# Mutations in a minibinder designed against an HTH deoR-type protein

Target, an HTH deoR-type domain-containing protein from Pseudomonadota: MLWYLGALHRAVDSAQHTLDAVLIKTRFWQRWSGTPINERQIKLLNRLLDGFDGQLTSSKWAAIAKCSPDTALRDINALIALGALRKTADGGRSTAYEIVR

Starting minibinder: SDEEEDELNAGLTPRQIIQRTIRLPRERAIRAIERLAEAIRAQRERRREMARRGADPRTLAEMARQIREAARRLVEMIREFAQ

Modelled complex:
């Protein structure tokens, strides 16, 4: 009793996780639909919405967005000012950021 | 990958990128929901076949309970998706 009932349970969980992911993205972008957000910011916010592993720092932002450190900080600070991003508690040598859901 | 994403986004406005970003996960969710519906149908058929072969009634009852719960979850997912 039996591996195929386990497969049914995994299918339910997979569908729920996939649905949850799209609903989170949809709600987030609906909230910000009237706000100018550039391509780099969209890319990074989507990475965060997809479940970014580890801490997002300005250096990781710059690497992913393929931009200068100054551009990364401008992108980040604009999103903080909007309320879409916030600093996490400072637990190390580098400032980390997280999405405001 | 980053390179594939950048190529797909070339020449798109920010709004277009956002719409495509939502469209792809939405299509994946639709396919996952469809696969769940198929899994439910397959389990119903398996239960019918097992019943025809005289399977233990307790096993058939447990299968029925699991299938009903999966179907309930599917209906709720469809409702959430339509919102």
């Amino acid at each position: 009793m039996l591996w195929y009932l386990g497969a049914l349970h995994r299918a339910v969980d997979s569908a729920q996780h996939t649905l949850d992911a799209v609903l989170i993205k949809t709600r987030f972008w609906q909230r910000w639909s009237g706000t100018p957000i550039n391509e780099r910011q969209i890319k990074l916010l989507n990475r965060l919405l997809d479940g970014f592993d580890g801490q997002l720092t300005s250096s990781k932002w710059a690497a992913i967005a393929k931009c200068s450190p100054d551009t990364a900080l401008r992108d980040i600070n604009a999103l903080i000012a909007l309320g879409a991003l916030r600093k996490t508690a400072d637990g190390g040598r580098s400032t980390a950021y997280e999405i405001v859901r | 990958s980053d390179e594939e994403e950048d190529e797909l986004n070339a020449g798109l406005t920010p709004r277009q990128i956002i719409q495509r970003t939502i469209r792809l996960p939405r299509e994946r969710a639709i396919r996952a929901i469809e696969r769940l519906a198929e899994a439910i149908r397959a389990q119903r058929e398996r239960r019918r076949e097992m019943a025809r072969r005289g399977a233990d009634p307790r096993t058939l009852a447990e299968m029925a309970r699991q299938i009903r719960e999966a179907a309930r979850r599917l209906v709720e997912m469809i409702r959430e998706f339509a919102q």

The site followed the target's first helix, whose exposed Leu8, Val12, Ala15, Leu19, Val22 and Trp29 formed a hydrophobic strip, with Tyr4 at one end. Binder helices 2 and 3 covered this strip, while binder helix 1 faced the target's basic Lys43, Arg47 and Lys66.

All structures were modeled, and every effect on binding is a prediction drawn from them. Each variant was compared with the parent, the best design up to that point, and its mutations were carried forward only where stated.

## R73W

R73W was computed to be strongly unfavorable. Binder Arg73, in helix 3, had lain against target Val12, whereas the variant could not be placed reliably. A rigid indole may not fit where a flexible chain did.

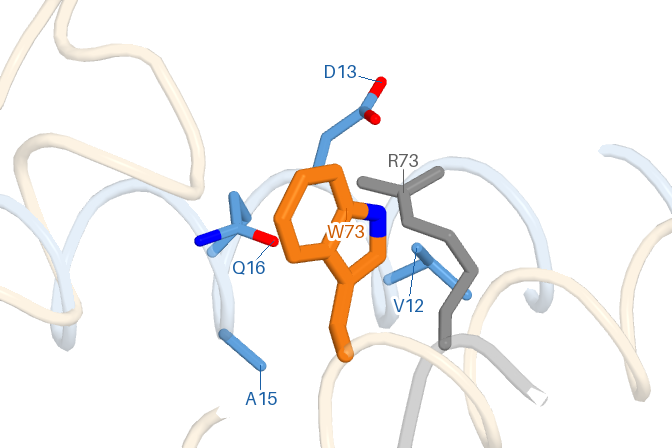
R73W overlaid on the parent's pose near target Val12 and Gln16, with the old side chain gray, the new one orange and target residues blue. Each close-up shows one of several predicted models, with close polar atoms joined by dashes; some don't hold up in repeat predictions, and the text doesn't count them.

## T21Q/F81L

Predicted binding was improved by T21Q/F81L, which became the parent. In binder helix 2, the longer Gln21 kept threonine's hydrogen bond to target Asn46, added one to Lys25 and reached Trp29. Binder Leu81 replaced phenylalanine against target Leu19. Either mutation could have been responsible.

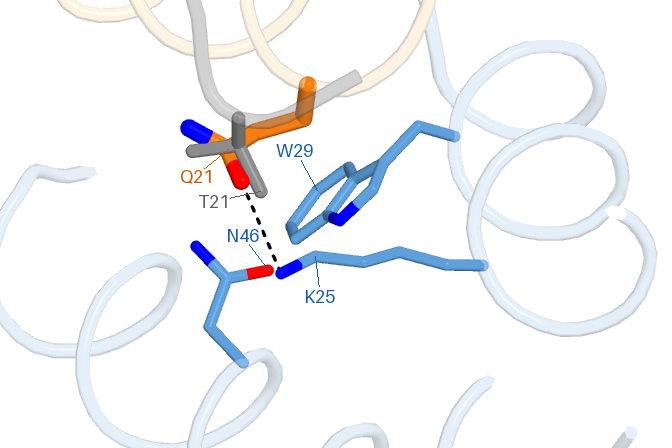
T21Q with target Lys25, Trp29 and Asn46.

## Q66E

Q66E left predicted binding essentially unchanged. Binder Glu66, in helix 3, retained the packing on target Leu5 and formed a hydrogen bond to His9, without evident benefit.

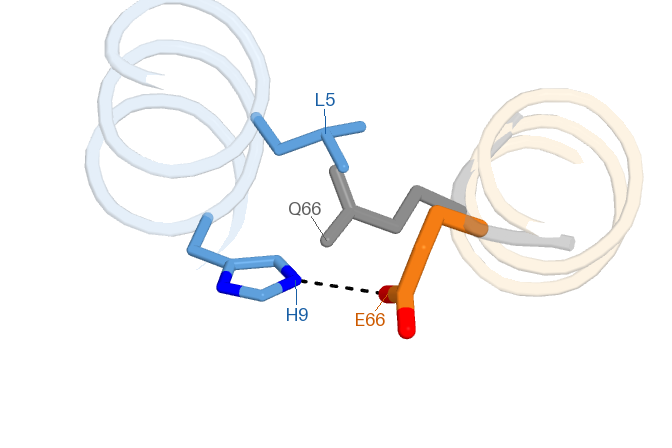
Q66E with target Leu5 and His9.

## T59D

The calculation was indifferent to T59D. Binder Thr59 had no persistent target contact in the parent, and aspartate only grazed target Tyr4, consistent with a peripheral position.

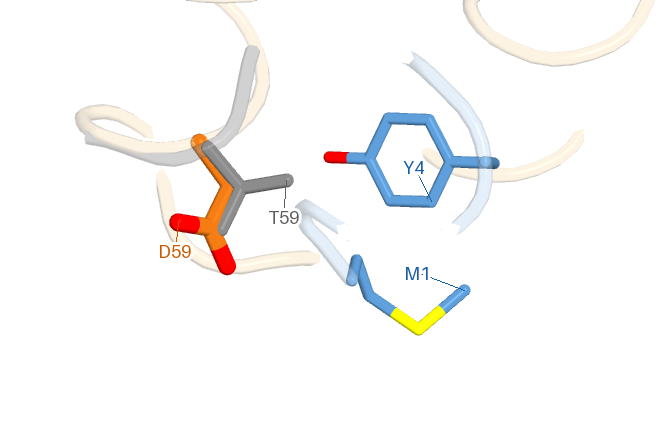
T59D with target Met1 and Tyr4.

## Q21T/A29K

Q21T/A29K was predicted to bind far more weakly, and no dependable complex emerged. Threonine had been accommodated at binder position 21 in the starting design, so suspicion fell on Lys29, which put a long, charged chain where alanine had met target Val22.

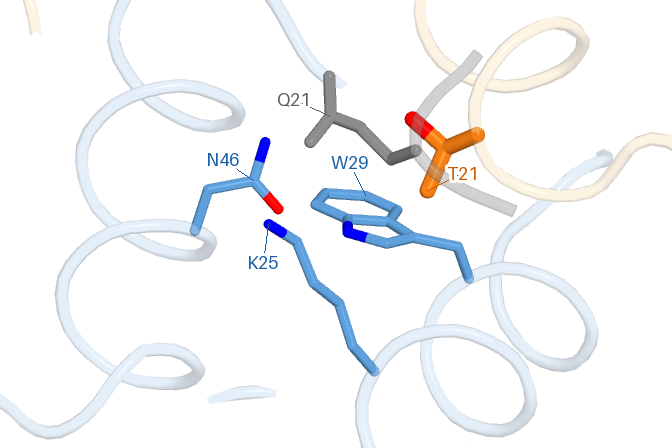
Q21T with target Lys25, Trp29 and Asn46.

## A32R/R46E

A32R/R46E gave a predicted loss. Binder Arg32 kept alanine's contact with target Thr18, reached Ala15 and hydrogen-bonded to Ser14, while binder Glu46 remained on target Tyr4. Placing charge on the hydrophobic strip, or an acid beside the aromatic ring, may have outweighed the new bond.

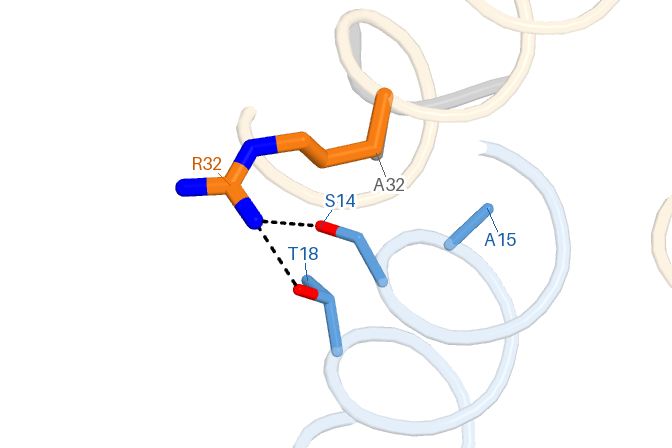
A32R with target Ser14, Ala15 and Thr18.

## Q21T/P25A/R46Y/Q66E

Q21T/P25A/R46Y/Q66E was favored by the calculation and became the parent. Binder Thr21 gave up the Trp29 contact and Lys25 hydrogen bond on the target but still bonded to Asn46. Binder Ala25 stayed on target Val22, binder Tyr46 on target Tyr4, and binder Glu66 again bonded to target His9.

Removing a proline may have steadied helix 2, and tyrosine offered an aromatic partner for Tyr4. Neither mutation was isolated, although Q66E alone had been neutral.

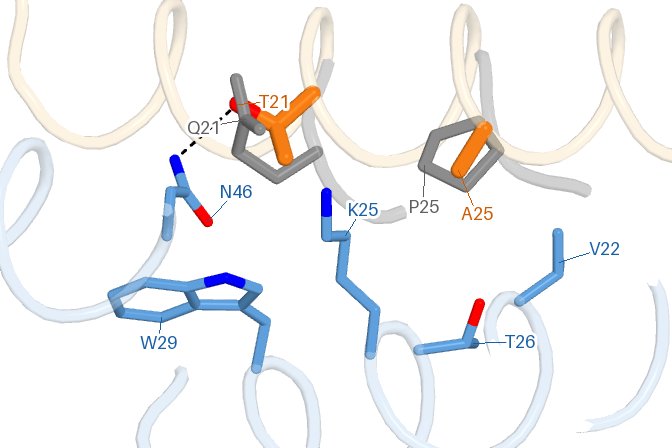
Q21T and P25A with target Val22, Lys25, Thr26, Trp29 and Asn46.

## A32I

With A32I, predicted binding was about the same. Isoleucine covered target Ala15 and Thr18 as alanine had, suggesting room for a larger nonpolar group but no reward for it.

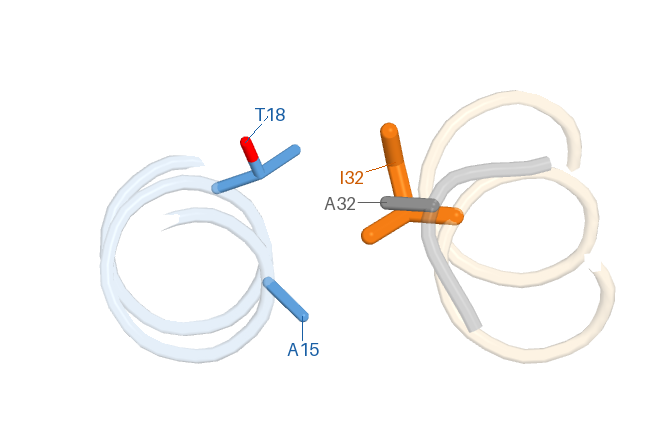
A32I with target Ala15 and Thr18.

## I33L

I33L produced a predicted gain and was carried forward. Binder Ile33 had made no lasting target contact, and leucine merely brushed target Ala15, so the contacts did not explain the result. Leucine's greater helix propensity, or a better fit within the binder, may have helped.

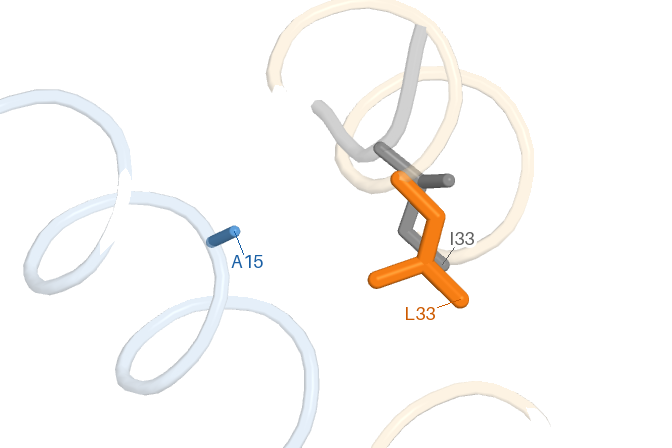
I33L with target Ala15.

## L36M/A70K

The calculation strongly disfavored L36M/A70K. Binder Leu36 had spanned target Ala11, Val12 and Ala15, and methionine lost Ala11. Binder Lys70 extended alanine's contact with target Leu8 to Val12, but probably at the cost of burying a charge among nonpolar groups.

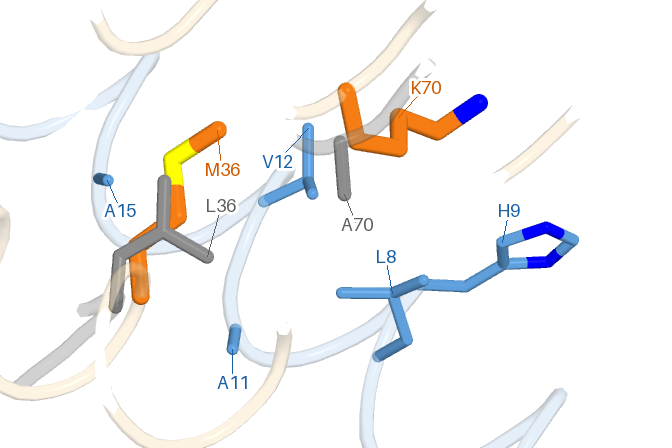
L36M and A70K with target Leu8, His9, Ala11, Val12 and Ala15.

## I22R/A25P/Q43E/E66Q

Predicted binding was greatly reduced by I22R/A25P/Q43E/E66Q. Binder Arg22 stayed on target Trp29 but traded Thr26 for Gln30, and proline returned to helix 2 beside target Val22. Binder Glu43 lost glutamine's hydrogen bond to the target Tyr4 backbone, plausibly because a carboxylate cannot donate one. Binder Gln66 kept the bond to target His9, making it the least likely cause.

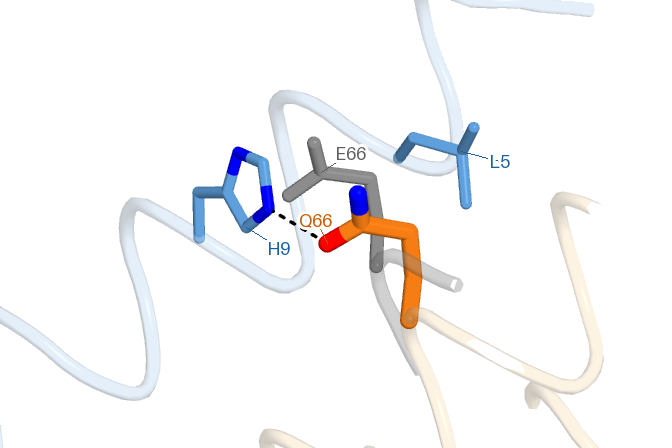
E66Q with target Leu5 and His9.

## A29L/T59R

A large predicted loss followed A29L/T59R, which yielded no trustworthy pose. Binder position 59, at the edge near target Tyr4, had earlier tolerated aspartate. Crowding of target Val22 by the larger binder Leu29 was therefore the likelier, though unproven, explanation.

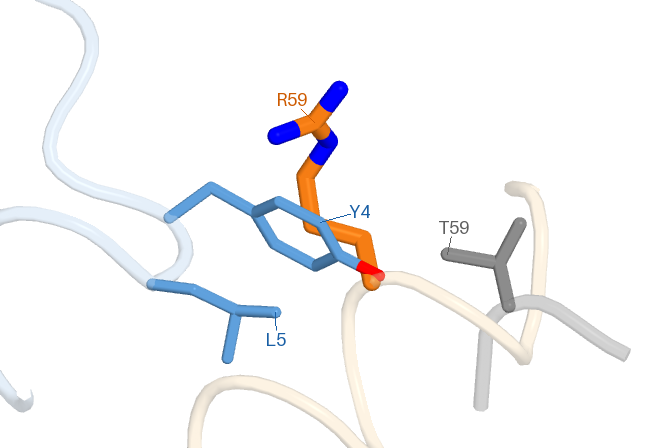
T59R overlaid on the parent's pose near target Tyr4 and Leu5.

## P14R/L36M/E62D/R73Y

P14R/L36M/E62D/R73Y was computed to be highly unfavorable. Binder Arg14 packed on target Ile42, which proline had only skimmed, but the other mutations each shed a contact. Met36 again missed target Ala11, the shorter Asp62 left target Leu5, and Tyr73 stayed on target Val12 without arginine's hydrogen bond to Gln16. Their separate costs were unresolved.

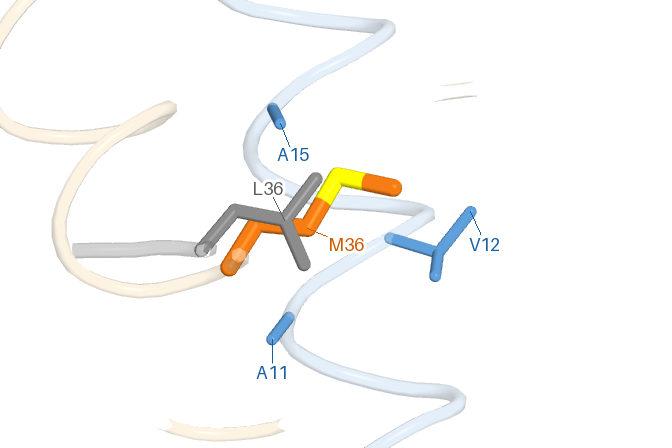
L36M with target Ala11, Val12 and Ala15.

## I18V/A25K/T59L/E80D

I18V/A25K/T59L/E80D was predicted to bind much more weakly. Binder Val18 still met target Trp29 and Ile42, Leu59 reached target Met1, and Asp80 largely withdrew from target Leu19. Binder Lys25 formed a salt bridge with target Asp50 but sat close to the target's own Lys25. That repulsion and the thinner packing may both have contributed.

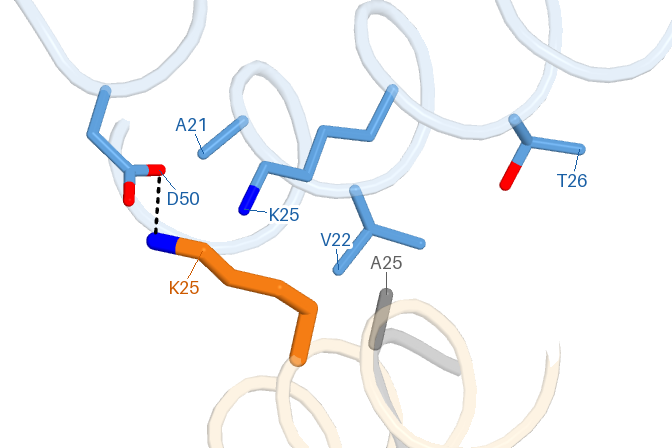
A25K with target Val22, Lys25 and Asp50.

## D2L/P14N/I17L/I67F

For D2L/P14N/I17L/I67F, predicted binding was sharply reduced, and the model settled on no reliable arrangement. Leucine could not replace binder Asp2's salt bridges to target Lys43, Arg47 and Lys66. However, binder Ile17 had packed on target Glu39, and Pro14 and Ile67 had lightly touched target Ile42 and Leu8, respectively, so the cause remained open.

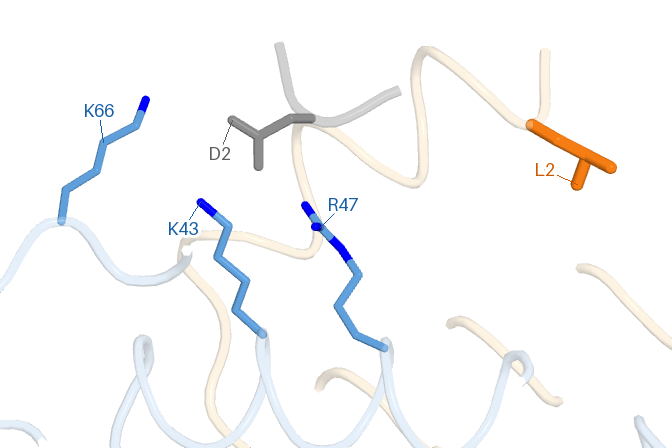
D2L overlaid on the parent's pose near target Lys43, Arg47 and Lys66.

## L33P

L33P was heavily disfavored by the calculation. The binder adopted a different pose, and position 33 lost its light contact with target Ala15. Proline lacks a backbone amide hydrogen and probably distorted helix 2, which carried much of the interface.

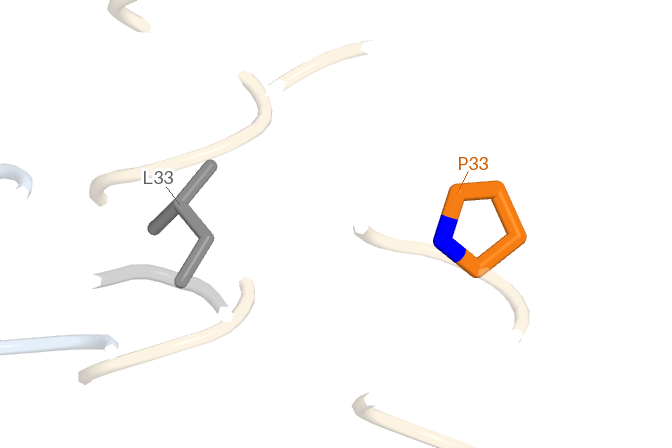
L33P with the parent binder overlaid on the variant's pose and no target residue near enough to draw.

## R26Q/R28S/L33V/I67L

R26Q/R28S/L33V/I67L brought a large predicted loss and could not be positioned with confidence. Binder Arg28 had been near the like-charged target Lys25, while Arg26, Leu33 and Ile67 had only skirted target Val22, Ala15 and Leu8, respectively. These contacts explained little, but serine and valine both favor helices less than the residues they replaced.

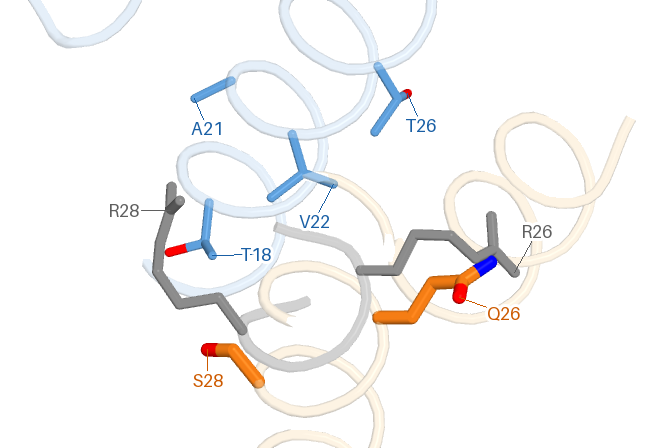
R28S and R26Q overlaid on the parent's pose near target Thr18, Ala21, Val22 and Thr26.

## L81I

L81I was computed to be very unfavorable, leaving no credible pose. Binder Leu81 had packed on target Leu19, as had the original phenylalanine. Unlike either, isoleucine branches at the beta carbon, which may have spoiled the fit or the end of helix 3.

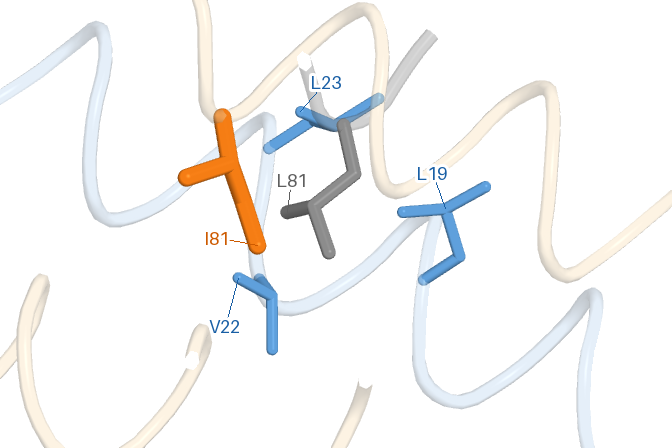
L81I overlaid on the parent's pose near target Leu19, Val22 and Leu23.

## D2N/R28M/A42K/E62R

Predicted binding was effectively unchanged by D2N/R28M/A42K/E62R. Binder Asn2 replaced the salt bridges with hydrogen bonds to target Lys43, Arg47 and the Ile64 backbone. Met28 removed the like-charge pairing with target Lys25, Lys42 stayed clear of the target, and Arg62 loosened the contact with target Leu5. Gains and losses may have canceled.

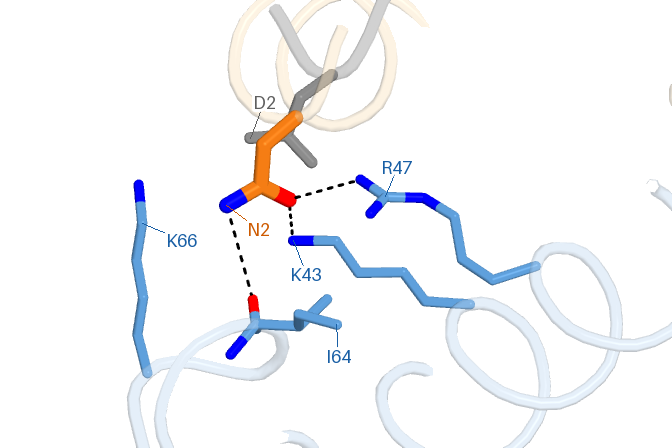
D2N with target Lys43, Arg47, Ile64 and Lys66.

## Final design and preferences of the site

The best design carried P25A/I33L/R46Y/Q66E/F81L, with Thr21 restored. It was predicted to bind much more tightly than the starting design, through a confidently modeled interface.

Final sequence: SDEEEDELNAGLTPRQIIQRTIRLARERAIRALERLAEAIRAQREYRREMARRGADPRTLAEMAREIREAARRLVEMIRELAQ

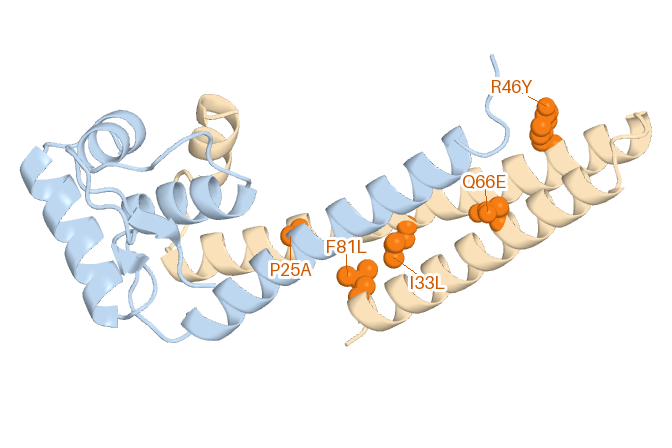
The final complex, with the target pale blue, the binder pale orange and side chains differing from the start as orange spheres.

The predictions favored close nonpolar coverage of the target's strip: binder Ile18 and Ile22 on Trp29, Leu36 on Ala11, Val12 and Ala15, and Met77 and Leu81 on Leu19. Small binder residues appeared to suit tight spots, with Ala25 and Ala29 against target Val22 and Ala70 against target Leu8. Leucine was preferred at binder position 33, although it hardly met the target.

Polar groups completed the modeled interface. Binder Gln43 bonded to the target Tyr4 backbone while Tyr46 packed on that residue, and binder Arg73 covered target Val12 while bonding to Gln16. Binder Asp2, Glu5 and Asp6 complemented the basic patch, though asparagine was tolerated at position 2 in combination.

The clearest things to avoid were tryptophan at binder position 73, proline at 33 and isoleucine at 81. On the weaker evidence of combined mutations, the predictions also disfavored larger residues at 29, methionine at 36 and added positive charge along the hydrophobic strip.